This site on a GntR family transcriptional regulator from Actinomycetes poses a mixed chemical problem. An exposed strand offers backbone hydrogen bonds, while the helix beside it presents both nonpolar side chains and an acidic one. A nanobody has to cover the greasy surface while providing partners for the polar groups it takes out of water.

Target sequence: MQIVVDHDATEPPYEQVRRQVAAQAADGTLGPGARIPTVRALADTLGLAVNTVAKAYRVLEAEGVVETLGRRGTFIRSRTLTPDASEAAGTAADAYVAQLRRLGLARSEAIRLIEDRWP

Starting nanobody: QVQLVESGGGLVQPGGSLRLSCAASGFSISKSQMTWVRQAPGKGPEWIATIYISGTAYYDDSTKGRFTISRDNAKNTLYLQMTSLKPEDTALYYCAKFKGYVYNPTPELIAYRGPGTQVTVSS

A model of the two together, with the target as the first chain:
Amino acid sequence: MQIVVDHDATEPPYEQVRRQVAAQAADGTLGPGARIPTVRALADTLGLAVNTVAKAYRVLEAEGVVETLGRRGTFIRSRTLTPDASEAAGTAADAYVAQLRRLGLARSEAIRLIEDRWP
Amino acid sequence: QVQLVESGGGLVQPGGSLRLSCAASGFSISKSQMTWVRQAPGKGPEWIATIYISGTAYYDDSTKGRFTISRDNAKNTLYLQMTSLKPEDTALYYCAKFKGYVYNPTPELIAYRGPGTQVTVSS
């Protein structure tokens, strides 16, 4: 992830951050599941107030660009999933996990099988 | 007017040390993200180190542990302390600044640079 903030621009700093994360998610530079920096780490690097970066992240989450998974951090999500598509994907994942667990396969093998078969 | 002027380069033997200086004018280094870049003959620019506004420093793996970026805000001067110098460290070294702040910077985003100071490591 690369972010450029220009203090002299008329665009607010939080919008500069939001726009660039969203663009990189949309063009595939940041793929689904990619972890983005903590609010504190990004604010420190960009010389921004923590609340400024936090606002950008809240807007990105509201737009469905990112999701926060508690202490695990903030991650890029699929932007175009409707509620119906999200439910369908979840159901398919549950079935996959349940079947692999019935076969006695470990979590790491479940991940490897997906990587091996993904086109 | 933003100006950056490097000094402290020269000829040094392998294993030697040098301290490069970068005198800044027209802006405050205490409020800027500053970086060192080098360019060897026939090669593209290579990022070396960045110091963020917080004072946190980040280094390229090839120079980590040997080079230290620092600044003196009162003198408005950036430094690169180099130790354990190797022939492959021979290059033109210049300090640089971006237009604004950059997370995960690369040399093509540099807005301002100095003319550089030559470092030659040879027996």
């Amino acid at each position: 992830m690369q972010i450029v903030v220009d203090h002299d621009a008329t665009e607010p700093p939080y919008e500069q951050v939001r726009r660039q994360v969203a663009a990189q998610a949309a063009d595939g530079t940041l793929g689904p599941g990619a972890r983005i920096p903590t609010v504190r780490a990004l604010a420190d690097t960009l010389g921004l107030a923590v609340n400024t970066v936090a606002k950008a992240y809240r807007v990105l989450e509201a737009e469905g660009v990112v999701e926060t998974l508690g202490r695990r951090g903030t991650f890029i999500r699929s932007r175009t999933l409707t509620p119906d598509a999200s439910e369908a994907a979840g159901t398919a994942a549950d079935a996959y996990v349940a079947q692999l667990r019935r076969l006695g396969l470990a979590r790491s093998e479940a991940i490897r099988l997906i990587e091996d078969r993904w086109p | 007017q933003v100006q950056l002027v490097e000094s402290g380069g020269g000829l040094v033997q392998p294993g030697g040390s040098l301290r490069l200086s970068c005198a800044a004018s027209g802006f405050s280094i205490s409020k800027s993200q500053m970086t060192w870049v080098r360019q060897a003959p026939g090669k593209g620019p290579e990022w070396i180190a960045t110091i963020y506004i917080s004072g946190t420093a980040y280094y390229d793996d090839s120079t980590k542990g040997r080079f230290t970026i620092s600044r003196d805000n009162a003198k408005n001067t950036l430094y690169l302390q180099m130790t354990s110098l190797k022939p492959e460290d021979t290059a033109l070294y210049y300090c640089a600044k971006f237009k604004g702040y950059v997370y995960n910077p690369t040399p093509e985003l540099i807005a301002y640079r100095g003319p550089g100071t030559q470092v030659t490591v040879s027996s």

All structures and binding changes here are computed predictions, not measurements. Numbering is sequential along each chain and follows no antibody scheme.

Initially, the binder's CDR3 loop lies along target residues M1 to H7 and reaches across to P37, L42, T45 and L46. Its CDR2 loop meets the target helix at D44 and T45. Each round modifies the best design so far and is compared with it.

## Round 1: Y103->R

Binder Y103, in CDR3, rests against target M1, P37, L42 and T45, and its backbone hydrogen-bonds to that of I3. The Y103->R variant shows far poorer predicted binding and is dropped.

No reliable bound arrangement emerges. Arginine probably suits this largely nonpolar patch badly, since it brings a flexible, charged chain in place of a flat ring.

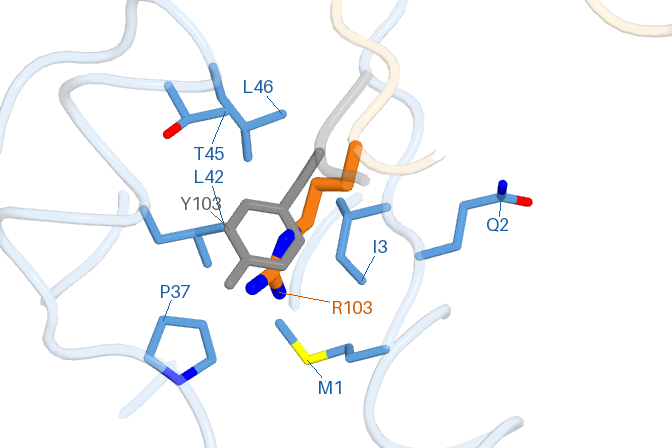
Y103->R overlaid on the earlier pose near target M1, P37, L42 and T45, with the old side chain gray, the new one orange and target residues blue. Dashes in these pictures mark polar contacts in a single prediction; the text follows the consensus of the predictions, so the two can differ.

## Round 2: Y103->I

Isoleucine, which is nonpolar, now replaces the same tyrosine against target M1, P37, L42 and T45. Y103->I is predicted to render the binder far less potent at binding, so the starting design stays.

Again the binder cannot be placed with confidence. Hydrophobicity alone seems insufficient, perhaps because a short, branched chain cannot span the patch as tyrosine does.

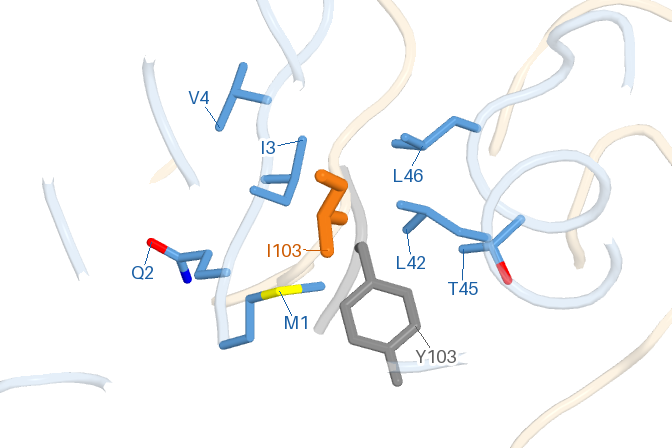
Y103->I overlaid on the earlier pose near target M1, I3, L42 and T45.

## Round 3: Y101->F

Binder Y101, also in CDR3, lies against target H7 and L46 and pairs its backbone with V5. Phenylalanine removes only its hydroxyl. The predicted effect of Y101->F on binding is favorable, and the replacement is carried forward.

F101 makes the same contacts, so they do not explain the gain. One possibility is that the hydroxyl gives up some contact with water without finding a partner in return.

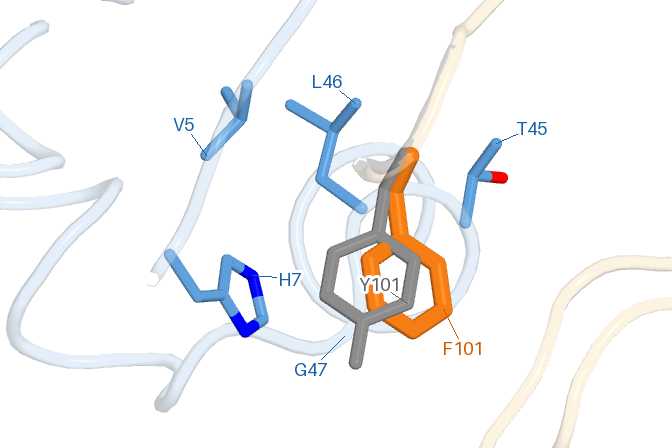
Y101->F beside target V5, H7 and L46.

## Round 4: S54->A and L109->S

Binder S54, in CDR2, hydrogen-bonds to target D44, while binder L109, in CDR3, leans on target Q2. The variant with S54->A and L109->S shows much poorer computed binding, and neither replacement is kept.

Its placement on the target is uncertain. Alanine lacks serine's hydroxyl, and serine lacks leucine's nonpolar bulk, so either loss or both could be responsible.

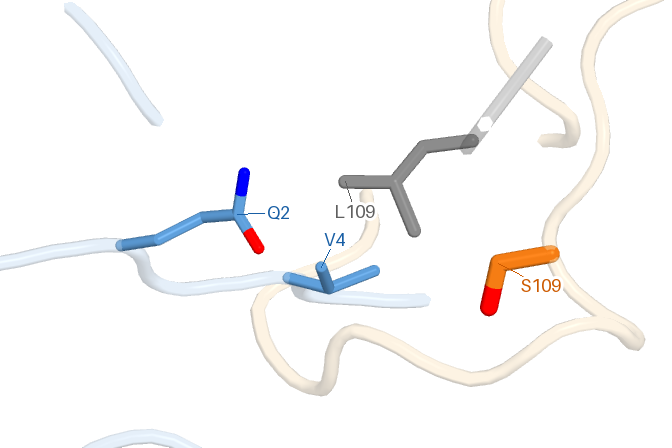
L109->S overlaid on the earlier pose near target Q2 and V4.

## Round 5: I53->V

Binder I53, in CDR2, only grazes target G47, and valine shortens it by one carbon. I53->V is expected to leave the binder about equally potent at binding, and I53 is retained.

V53 has no consistent target contact, which suggests that the glancing touch contributes little.

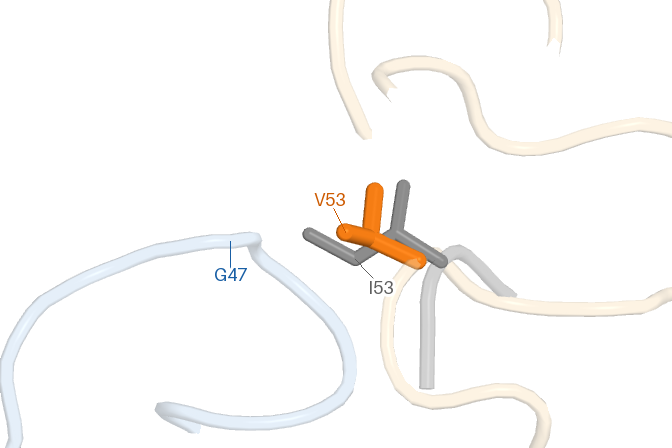
I53->V near target G47.

## Round 6: T56->N and Y58->S

Both replacements fall in CDR2, where binder T56 brushes target D44 and binder Y58 makes no lasting target contact. The modelled effect of T56->N with Y58->S on binding is favorable, and both join F101 in the best design so far.

N56 now hydrogen-bonds to target D44, S58 remains unengaged, and binder F101 gains contact with target G47. Asparagine's amide plausibly reaches the carboxylate more easily than threonine's hydroxyl does, but neither replacement is tested alone, so the credit cannot be divided.

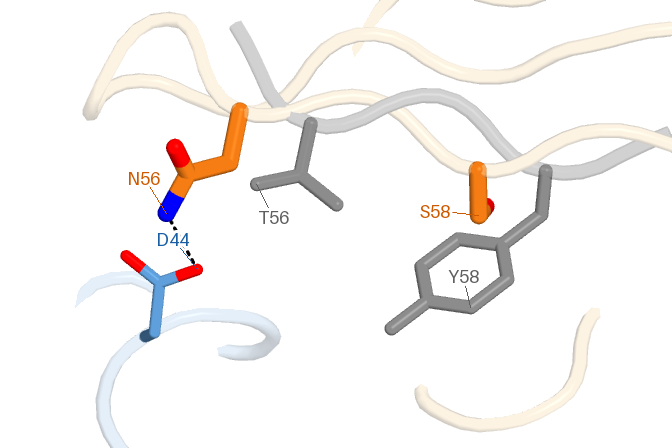
T56->N and Y58->S, shown with target D44.

## Round 7: I29->F

Binder I29 sits in CDR1, without a stable contact to the target. The I29->F variant shows better predicted binding and becomes the best design so far.

F29 does not engage the target either. However, binder Q33 gains a hydrogen bond to the backbone of target T45, and binder Y52 settles against target D44. The benefit is probably indirect, with the larger ring adjusting how the binder's loops sit.

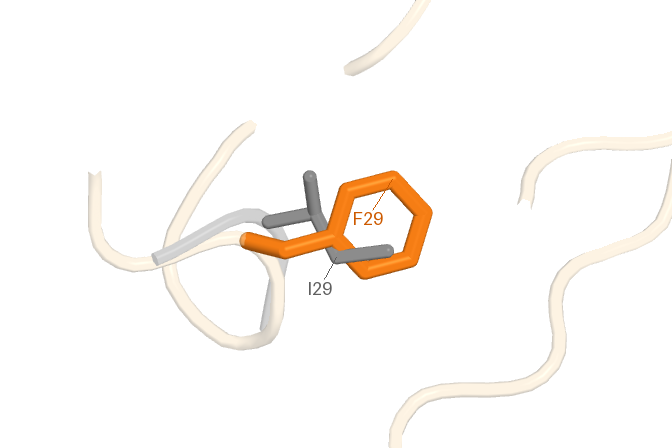
I29->F, with no target residue near enough to be drawn.

## Round 8: F101->I

Binder F101 covers target H7, L46 and G47 while pairing its backbone with V5. In the prediction, F101->I renders the binder less potent at binding, and it is set aside.

I101 keeps the backbone bond and the L46 contact but loses H7 and G47. The links from binder Q33 to target T45 and binder Y52 to target D44 also go, although binder Y103 adds packing against target I3. Isoleucine apparently lacks the ring's reach.

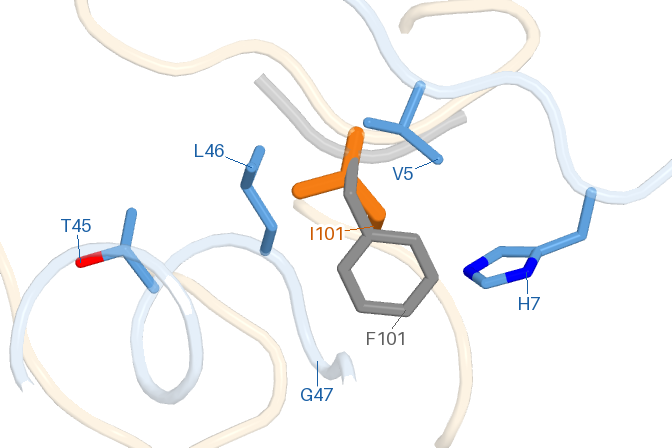
F101->I beside target V5, H7, L46 and G47.

## Round 9: F101->Y

This replacement returns a hydroxyl to the binder ring that lies on target H7, L46 and G47. The computed effect of F101->Y on binding is detrimental, so F101 stays.

Y101 preserves the local contacts, but binder Y52 parts from target D44. The result agrees with round 3: in two different backgrounds, the hydroxyl seems to carry a cost without adding a bond.

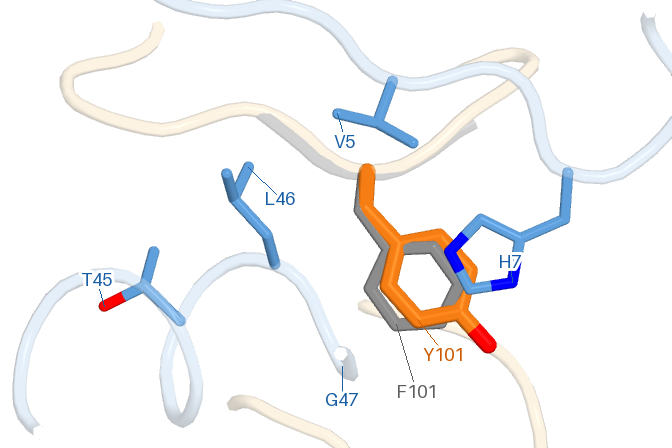
F101->Y beside target V5, H7, L46 and G47.

## Round 10: F101->L

Leucine now replaces the binder's ring against target H7, L46 and G47. The F101->L variant shows far poorer modelled binding and is discarded.

L101 holds on to target V5, H7 and L46 but not G47. Binder Y52 loses target D44, while binder Y103 gains target L46. A flat ring probably fits here better than either branched chain, though the contacts do not explain why leucine fares worse than isoleucine.

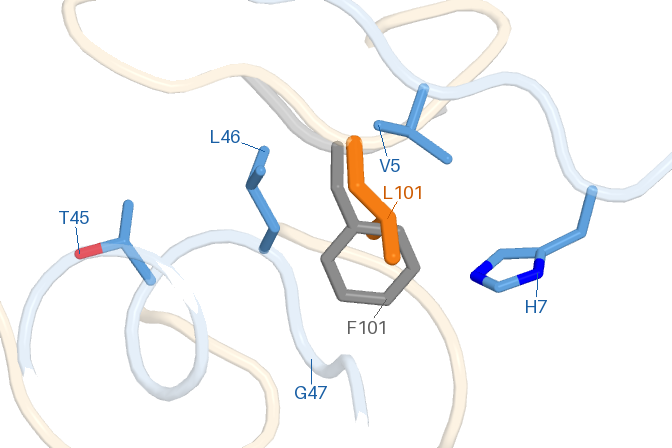
F101->L beside target V5, H7, L46 and G47.

## Round 11: N104->Y

Binder N104, in CDR3, hydrogen-bonds to the backbone of target M1, and its own backbone bonds to target Q2. N104->Y is predicted to make the binder much less potent at binding and is not kept.

The binder adopts a different pose, with Y104 against target R79. The bulky ring likely cannot reproduce the small amide's hydrogen bonding at the start of the target chain.

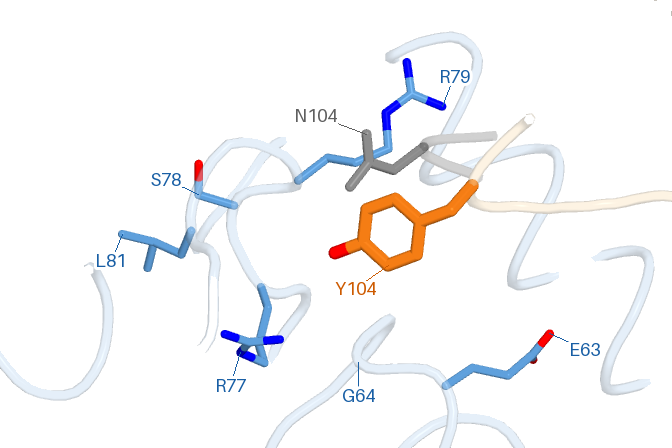
N104->Y near target R77, S78 and R79, with the old binder overlaid on the new pose.

## Round 12: S54->K and Y103->H

Binder S54 hydrogen-bonds to target D44, and binder Y103 covers target M1, P37, L42 and T45. The predicted effect of S54->K with Y103->H on binding is strongly detrimental, and both are dropped.

K54 forms a salt bridge with target D44. H103 keeps its backbone pairing, hydrogen-bonds to target T45 and touches L46, but loses M1. Binder Q33 loses target T45, and binder Y52 and N56 both lose D44. The new polar interactions apparently cannot offset these losses, for which either replacement could be responsible.

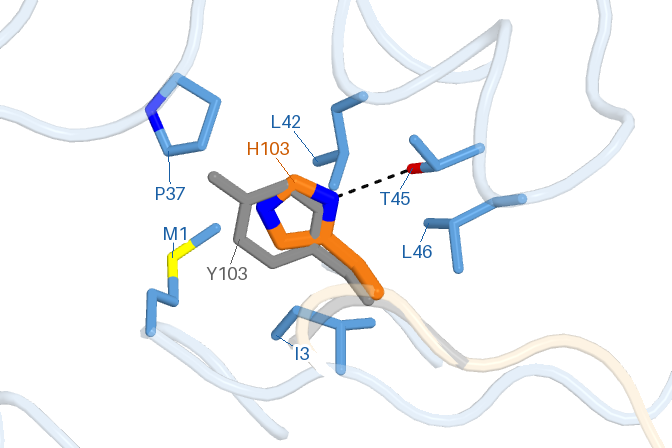
Y103->H among target M1, P37, L42, T45 and L46.

## Round 13: N56->Y

Binder N56 hydrogen-bonds to target D44, and tyrosine offers a different donor on a larger frame. The N56->Y variant shows far poorer computed binding, so N56 remains.

Y56 finds no steady partner, and the contacts of binder Q33 with target T45 and binder Y52 with target D44 disappear. Tyrosine may simply be too long to aim its hydroxyl at the carboxylate.

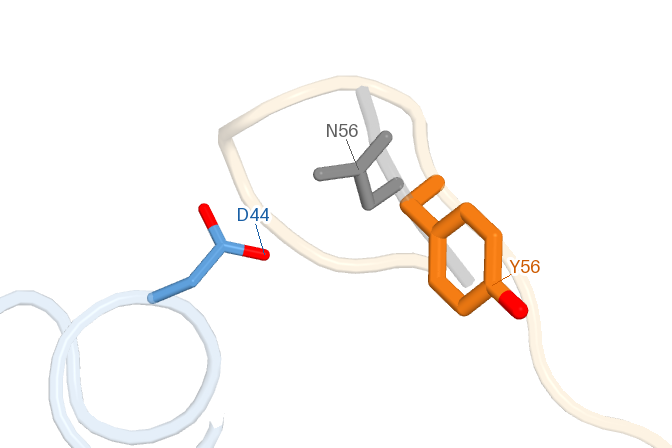
N56->Y near target D44.

## Round 14: S54->P and G100->R

Binder S54 bonds to target D44, while binder G100, in CDR3, just skims target V5. Together, S54->P and G100->R are expected to render the binder far less potent at binding, and neither is carried forward.

R100 lies against target V4 and D6 and forms a salt bridge with D6, and binder Y103 gains target L46. P54 touches target D44 but cannot donate a hydrogen bond, and binder Y52 and N56 lose D44 too. Disruption around this aspartate may outweigh the salt bridge, although losing glycine's flexibility could also matter.

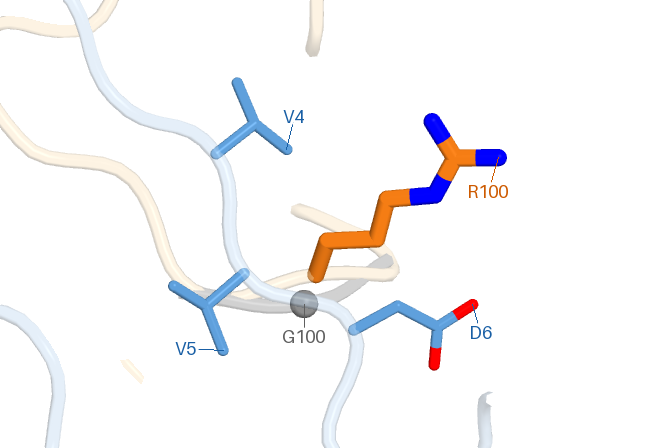
G100->R beside target V4, V5 and D6.

## Round 15: S54->T

Threonine keeps the hydroxyl that binder S54 offers to target D44 and adds a methyl group. The modelled effect of S54->T on binding is detrimental, so serine stays.

T54 both hydrogen-bonds to target D44 and presses against it, so the contacts give no clear reason for the decline. The branch might constrain the hydroxyl's angle or the shape of the loop.

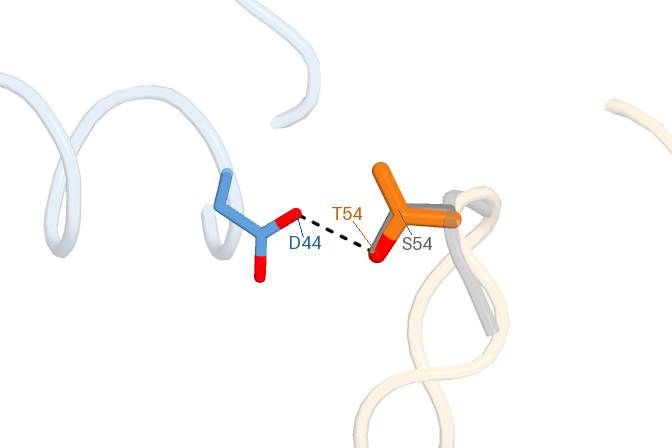
S54->T beside target D44.

## Round 16: Y103->W

Tryptophan enlarges the binder ring that sits among target M1, P37, L42 and T45. The Y103->W variant shows much poorer predicted binding and is rejected.

No dependable pose is found. Taken with the arginine and isoleucine results, this suggests that the patch selects for tyrosine's particular size and shape, and that being aromatic is not enough.

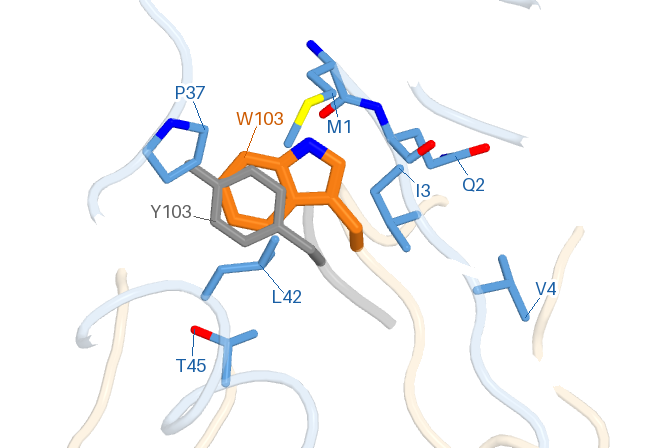
Y103->W overlaid on the earlier pose near target M1, P37, L42 and T45.

## Round 17: Q33->G and F101->I

Binder Q33, in CDR1, hydrogen-bonds to the backbone of target T45, and binder F101 meets target V5, H7, L46 and G47. Q33->G with F101->I is predicted to leave the binder far less potent at binding, and both are dropped.

The binder has no trustworthy placement. F101->I alone does less harm in round 8, so removing the glutamine side chain probably adds to the damage, through the lost bond or a looser backbone.

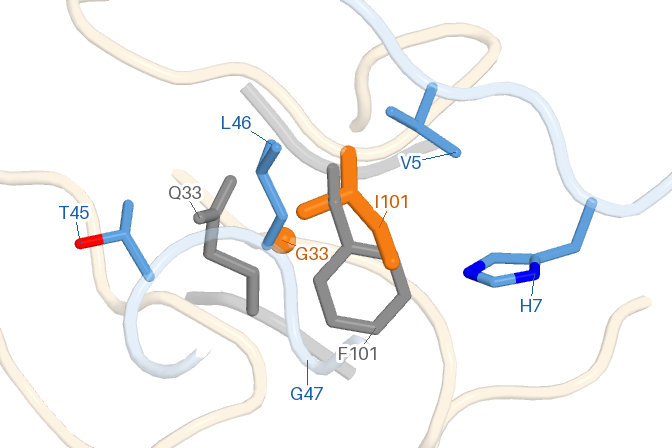
F101->I and Q33->G, shown with target V5, H7, T45, L46 and G47.

## What the target asks of a binder

The best design overall carries I29->F, T56->N, Y58->S and Y101->F. Its predicted binding is far better than that of the start, and its interface is modelled with confidence.

Final sequence: QVQLVESGGGLVQPGGSLRLSCAASGFSFSKSQMTWVRQAPGKGPEWIATIYISGNASYDDSTKGRFTISRDNAKNTLYLQMTSLKPEDTALYYCAKFKGFVYNPTPELIAYRGPGTQVTVSS

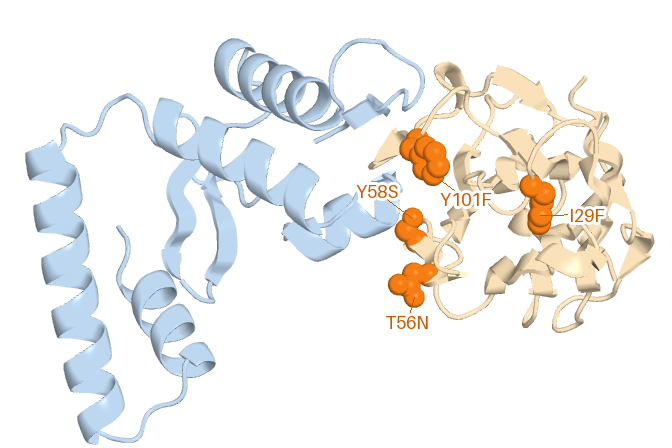
The whole final complex, with the target pale blue, the binder pale orange and the side chains that differ from the start as orange spheres.

The predictions favor a CDR3 that pairs its backbone with target I3 and V5 and sets two rings against the neighboring surface. At binder position 101 they prefer phenylalanine to tyrosine or a branched chain, and at 103 they prefer tyrosine to every alternative tried. A small amide at binder 104 suits the backbone of target M1. Binder V102, T106 and L109 add contacts with target Q2 and V4, although none is tested alone.

At the helix, the predictions favor compact hydrogen bond donors, binder S54 and N56, around target D44, with binder Y52 alongside and Q33 reaching the backbone of target T45. Phenylalanine at binder 29 appears to support this arrangement indirectly, while position 53 tolerates a small trim.

They argue against bulky rings at binder 56 and 104, branching at 54, and reshaping the rings at 101 and 103. They also disfavor the variants that gain a salt bridge while giving up the hydrogen bonds around target D44.